# Replacements in a nanobody against a Donghicola response regulator domain

## Target and site

The target was a response regulatory domain-containing protein from Donghicola, and the sequence used may be one domain of it. Such domains typically act as signaling switches, controlled by phosphorylation of a conserved aspartate.

Target sequence: MRVALIEDDDLHAEVVGRWMARESRVVFKRFHSATEFLDSLTSNDSDLPDVVFVDYHLGESTGAEFVTKIRGMTDARSDIGIVLFSGVDIVEFSEILEGLDVDGFLLKDDLSRERLTMVAGLAVQSSHRRQELSELKGR

The binder was a nanobody of 117 residues, numbered sequentially along the chain.

Starting nanobody: QVQLQESGGGLVQPGGSLRLSCAASGSISQINNYGWYRQAPGKQRELVAAIFNGGDTDYADSVKGRFTISRDNAKNTVYLQMNSLKPEDTAVYYCTALIRGALRSYWGQGTQVTVSS

The modelled site combined three kinds of surface. Asp8, Asp9, Asp10, Asp109 and Asp110 made much of it acidic. Leu11, Val15, Trp19 and Leu111 offered a greasy patch, and Arg18, Arg22 and Arg113 a basic edge. In the starting model, CDR2 of the nanobody lay over the greasy patch and the arginines, while CDR1 and CDR3 faced the aspartates, His12, His57 and Lys108.

Structures and binding effects alike were computed, not measured. Each variant was compared with the parent, meaning the best-ranked design at that point.

## Ser105 to Phe

This CDR3 replacement ranked lower than the parent, which stayed unchanged. Ser105 had hydrogen-bonded to the target's Asp9. Phe105 packed against Asp9, Leu11 and His12 instead, but the hydrogen bond was gone. A likely reason is that a bulky aromatic ring is a poor substitute for a small polar group beside an acidic residue.

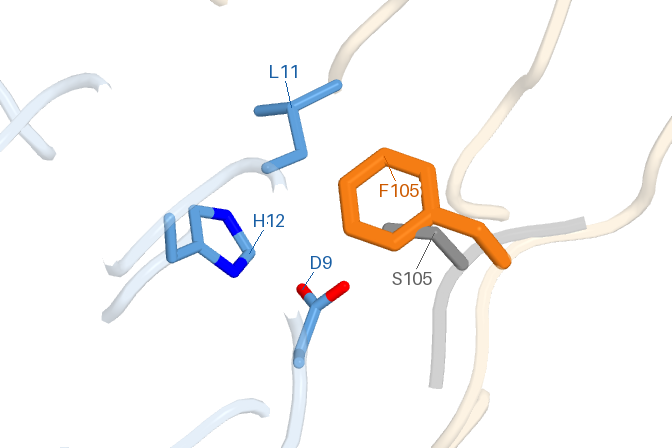
Ser105 to Phe, with the old side chain in gray, the new one in orange and target residues Asp9, Leu11 and His12 in blue. Each close-up shows one of several predicted models, with close polar atoms joined by dashes; the text counts only contacts that most of the models share.

## Gly54 to Thr

With this CDR2 replacement, the nanobody was predicted to bind much more tightly, and Thr54 was carried forward into a new parent. Gly54 had no side chain and made no steady contact with the target. Thr54 packed against Asp110, Leu111 and Ser112, and its side chain hydrogen-bonded to the backbone of Leu111. Threonine probably suited this spot because it is compact and has both a methyl and a hydroxyl group.

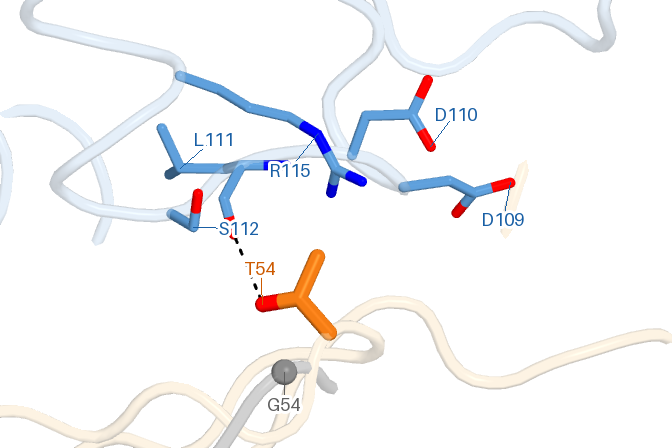
Gly54 to Thr, shown with target residues Asp109, Asp110, Leu111, Ser112 and Arg115.

## Asp56 to Trp with Arg100 to Asn

The paired variant ranked far lower, so neither replacement was kept. In CDR2, Asp56 had formed a salt bridge with the target's Arg113 and a hydrogen bond to its backbone; Trp56 only packed on Trp19 and Arg113. In CDR3, Arg100 had formed a salt bridge with Asp109, whereas Asn100 made little contact. Losing charge pairs at both positions may explain the drop, but the two effects cannot be separated.

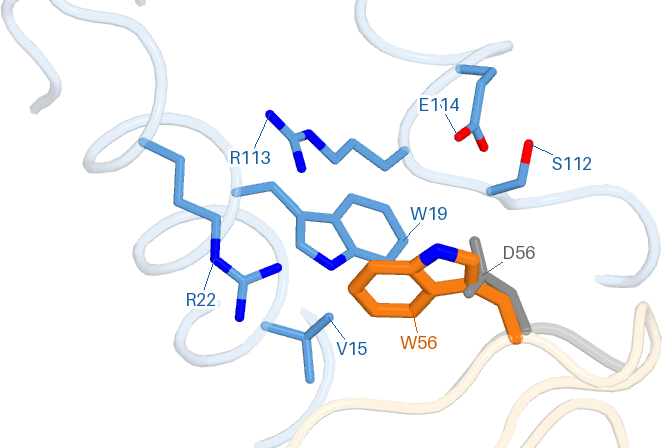
Asp56 to Trp, shown with target residues Val15, Trp19, Arg22, Ser112, Arg113 and Glu114.

## Gln30 to Ser

This CDR1 replacement ranked level with the parent and was not adopted. Gln30 had come only marginally within reach of the target's Asp109, and Ser30 made no steady contact. With so little interaction to lose, a neutral prediction is unsurprising.

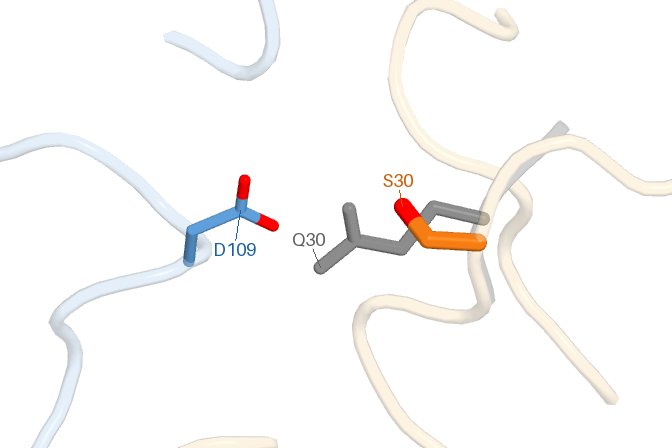
Gln30 to Ser, shown with target residue Asp109.

## Phe52 to Met with Asp56 to Asn

Predicted binding was essentially unchanged by this CDR2 pair, and the parent stayed as it was. Phe52 had packed on Leu11, Val15, Trp19 and Leu111; Met52 kept all but Leu11. Asn56 lost the salt bridge with Arg113 but retained the hydrogen bond to that residue's backbone, along with packing on Trp19 and Ser112. Both new side chains preserved most of the old contacts, which may be why the pair was tolerated.

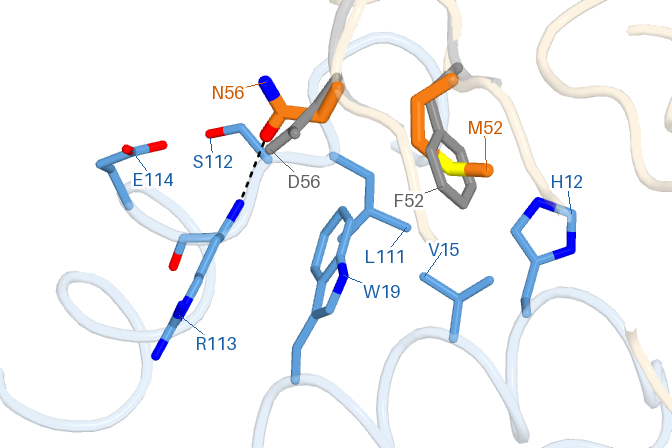
Phe52 to Met and Asp56 to Asn, shown with target residues His12, Val15, Trp19, Leu111, Ser112, Arg113 and Glu114.

## Thr54 to Ser

Trimming the new threonine was predicted to weaken binding, and Thr54 was retained. Ser54 still hydrogen-bonded to the backbone of Leu111 but no longer packed on Asp110, Leu111 or Ser112. Nearby, the salt bridge between the binder's Asp56 and the target's Arg113 also disappeared. The missing methyl group plausibly accounts for the lost packing.

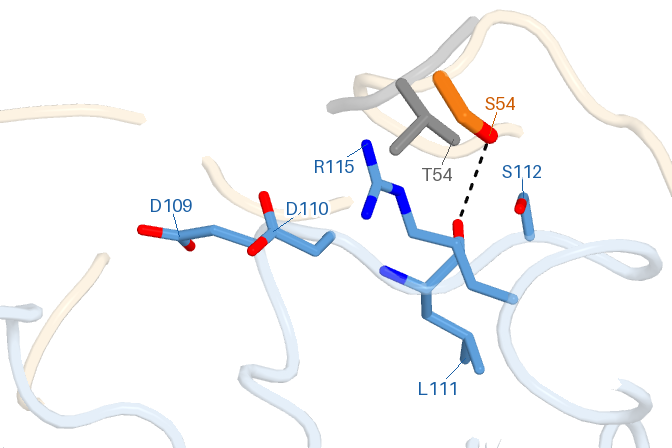
Thr54 to Ser, shown with target residues Asp109, Asp110, Leu111, Ser112 and Arg115.

## Thr54 to Glu

Glutamate at the same position ranked far lower than the parent, so Thr54 stayed. Glu54 gained a salt bridge with the target's Arg115 but gave up the packing on Asp110, Leu111 and Ser112 and the hydrogen bond to Leu111. The longer, negatively charged side chain was probably a poor match for a site flanked by Asp109 and Asp110.

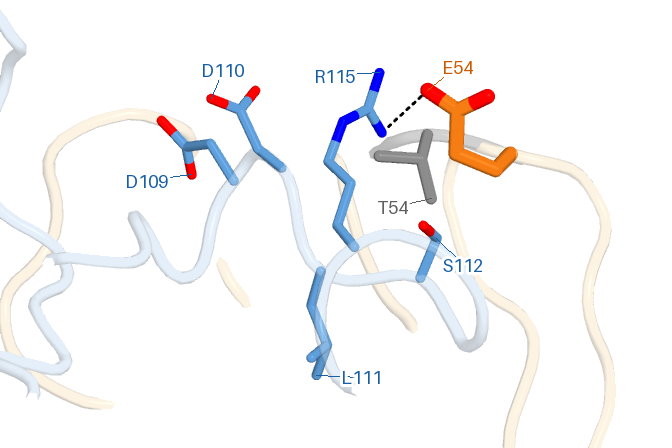
Thr54 to Glu, shown with target residues Asp109, Asp110, Leu111, Ser112 and Arg115.

## Asn32 to Lys

This CDR1 replacement was predicted to weaken binding greatly, and it was dropped. Asn32 had hydrogen-bonded to the target's Asp109. Lys32 formed a salt bridge with Asp109 and also hydrogen-bonded to the backbone of Gly87, so its own contacts looked richer. They do not explain the result. The visible cost lay elsewhere, where the binder's Phe52 and Thr54 lost packing on Leu11 and Leu111, respectively.

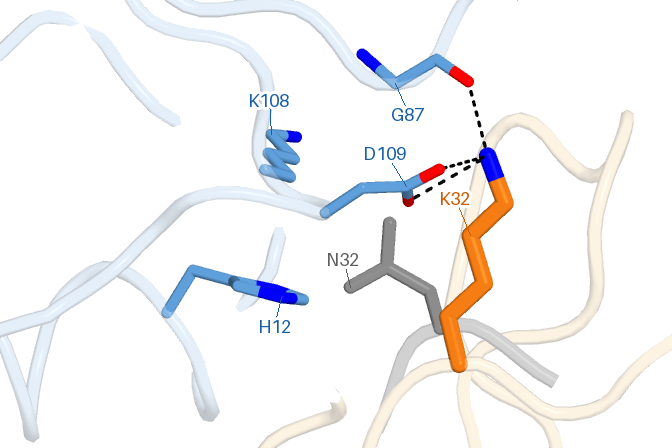
Asn32 to Lys, shown with target residues His12, Gly87, Lys108 and Asp109.

## Phe52 to Ser

Replacing this CDR2 aromatic with serine ranked far lower, and Phe52 remained in the parent. Phe52 had packed on Leu11, Val15, Trp19 and Leu111. The variant's predicted complex was too uncertain for its contacts to be read. Serine is small and polar, so it probably could not fill the greasy patch.

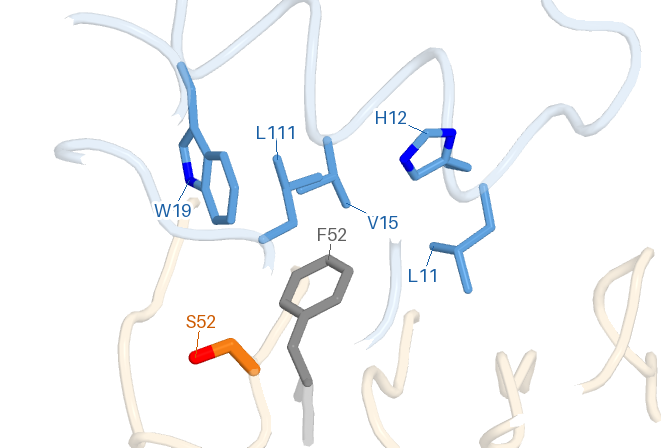
Phe52 to Ser, shown with target residues Leu11, His12, Val15, Trp19 and Leu111.

## Thr57 to Ile

The isoleucine variant was predicted to bind more weakly than the parent, which was left unchanged. Thr57, in CDR2, had used its backbone to hydrogen-bond to the target's Arg113. Ile57 made only slight contact there. Its greasy side chain found no greasy partner on the target, which may be part of the reason.

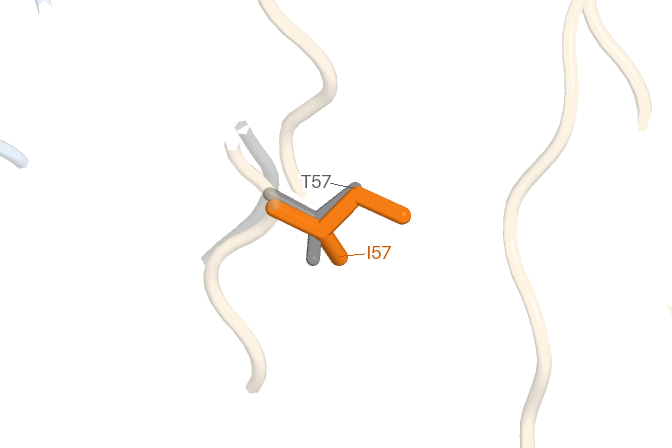
Thr57 to Ile, with no target residue close enough to be drawn.

## Phe52 to Leu with Leu103 to Ser

This pair ranked higher than the parent, and both replacements were carried forward. Leu52 packed on Trp19 and Leu111 but lost Phe52's contacts with Leu11 and Val15. In CDR3, Ser103 still packed on the target's His57, as Leu103 had. The direct contacts do not account for the gain, and nothing shows which replacement produced it. The binder's Tyr37 and Asn33 did pick up hydrogen bonds to the backbone of Asp10 and Lys108, respectively.

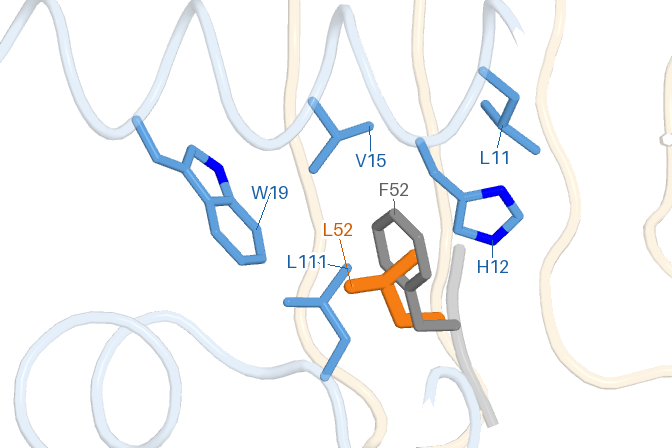
Phe52 to Leu, shown with target residues Leu11, His12, Val15, Trp19 and Leu111.

## Asn32 to Leu with Leu98 to Phe

Together these replacements were predicted to strengthen binding, and both entered the parent. In CDR1, Leu32 lost Asn32's hydrogen bond to Asp109 but packed on that residue. In CDR3, Phe98 kept Leu98's packing on His12 and Lys108 and added Gly87. The larger aromatic surface of Phe98 may have helped, though the pair was never split.

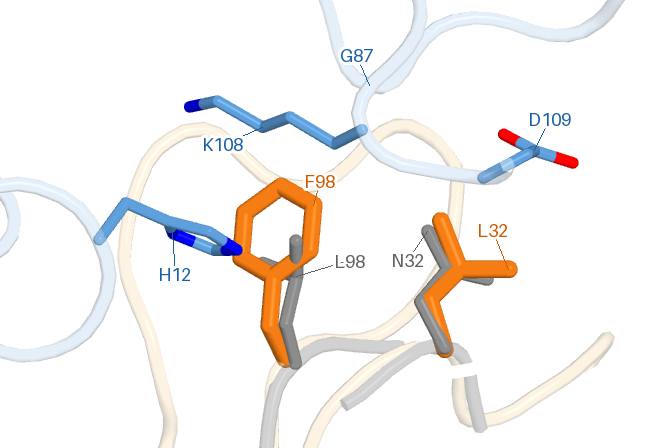
Asn32 to Leu and Leu98 to Phe, shown with target residues His12, Gly87, Lys108 and Asp109.

## Asn53 to Ser with Asp58 to Asn

This CDR2 pair ranked lower, so Asn53 and Asp58 stayed. Ser53 kept the hydrogen bond to the backbone of Asp109 but lost the packing on it. Asp58 had formed salt bridges with Arg18 and Arg22 and contacted Trp19; Asn58 hydrogen-bonded to Arg18 and to the backbone of Val15 instead. Removing a negative charge that faced two arginines is a plausible cause, although Ser53 may have contributed.

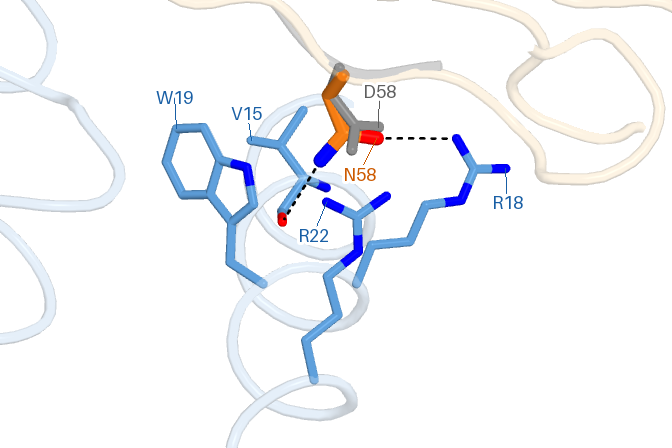
Asp58 to Asn, shown with target residues Val15, Arg18, Trp19 and Arg22.

## Tyr59 to Arg

No real change in binding was predicted for this CDR2 replacement, and Tyr59 was kept. Tyr59 had contacted the target's Arg22 through a backbone hydrogen bond, and Arg59 made the same one. Because the contact did not depend on the side chain, the exchange probably had little to disturb.

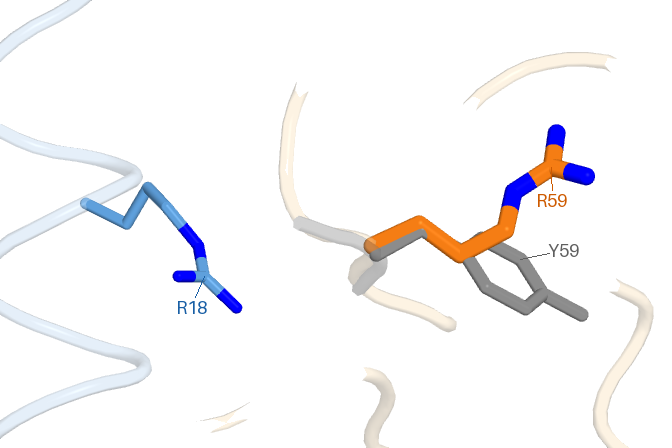
Tyr59 to Arg, shown with target residue Arg18.

## Asp56 to His with Ser105 to Arg

The double variant was predicted to bind far more weakly, and neither replacement was adopted. His56 still packed on Trp19 and Ser112 but exchanged the hydrogen bond to the backbone of Arg113 for one to Glu114. In CDR3, Arg105 replaced Ser105's hydrogen bond to Asp9 with a salt bridge and packed on Leu11. The lost Arg113 contact may have mattered, but the pair leaves the cause open.

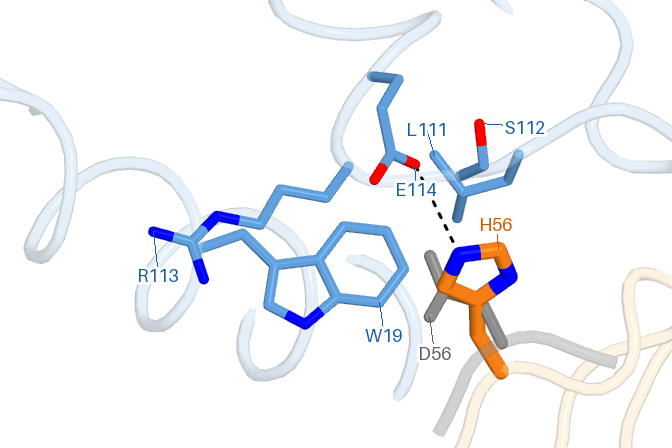
Asp56 to His, shown with target residues Trp19, Leu111, Ser112, Arg113 and Glu114.

## Leu52 to Tyr with Thr54 to Lys

This CDR2 pair ranked far lower than the parent, which kept Leu52 and Thr54. Tyr52 packed on Val15 as well as Trp19 and Leu111. Lys54 formed a salt bridge with Asp110 but lost threonine's contacts with Leu111 and Ser112. The neighboring Asp56 also lost its contacts with Trp19, Ser112 and Arg113. Two larger side chains may have crowded the loop, though their effects cannot be separated.

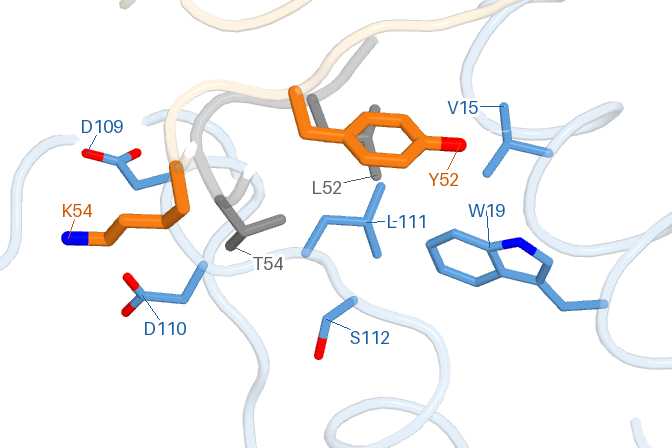
Leu52 to Tyr and Thr54 to Lys, shown with target residues Val15, Trp19, Asp109, Asp110, Leu111 and Ser112.

## Thr54 to Ser in the later parent

Tested again, now beside Leu52, Ser103, Leu32 and Phe98, serine ranked level with threonine, and Thr54 stayed. Ser54 again kept the hydrogen bond to the backbone of Leu111 and lost the packing. This time, the backbone of Thr57 gained a hydrogen bond to Arg113, which may have offset the loss.

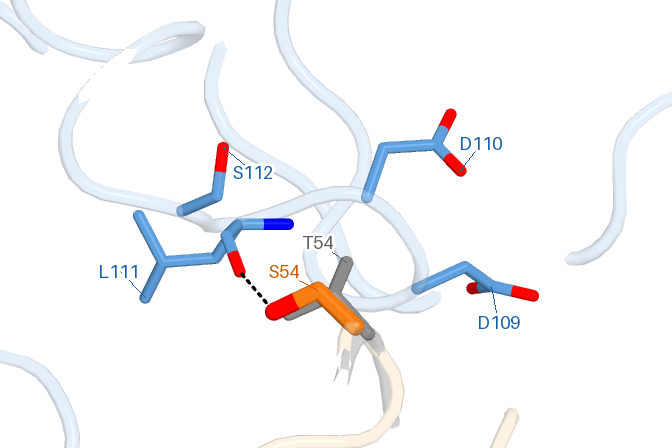
Thr54 to Ser, shown with target residues Asp109, Asp110, Leu111 and Ser112.

## The best-ranked design

The best design carried Leu32, Leu52, Thr54, Phe98 and Ser103, and was predicted to bind much more tightly than the starting nanobody.

Final nanobody: QVQLQESGGGLVQPGGSLRLSCAASGSISQILNYGWYRQAPGKQRELVAAILNTGDTDYADSVKGRFTISRDNAKNTVYLQMNSLKPEDTAVYYCTAFIRGASRSYWGQGTQVTVSS

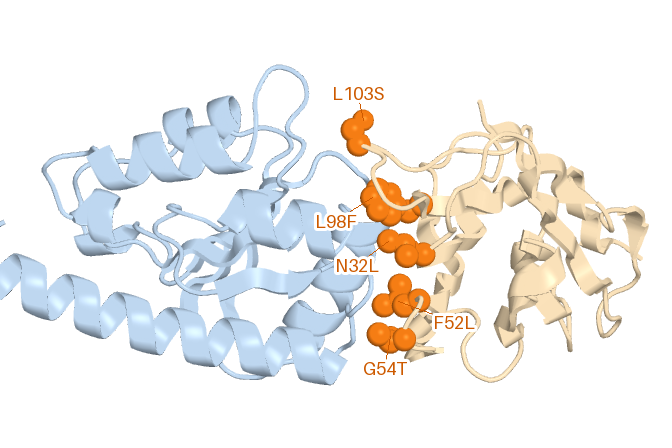
The whole final complex, with the target in pale blue, the binder in pale orange and the side chains that differ from the start as orange spheres.

## What this target wants from a binder

The predictions favor a CDR2 that matches the target's surface piece by piece. Position 52 needs a greasy side chain for Trp19 and Leu111: leucine, phenylalanine and methionine all served, while serine did not. Position 54 favors small, uncharged threonine, with serine equal or weaker depending on the parent. Position 56 should keep a hydrogen bond to the backbone of Arg113, which aspartate and asparagine both did. Aspartate at 58 suits Arg18 and Arg22.

Around the acidic loops, Ser105 fits beside Asp9, and Leu32 with Phe98 is favored as a pair. Arg100 pairs with Asp109, but its own importance was never isolated. Positions 30 and 59 appear tolerant.

The main thing to avoid is adding charge merely to gain a salt bridge. Glu54 and Lys32 each formed one and ranked far lower, as did the pairs containing Arg105 and Lys54. For this site, the predictions reward fit over added charge.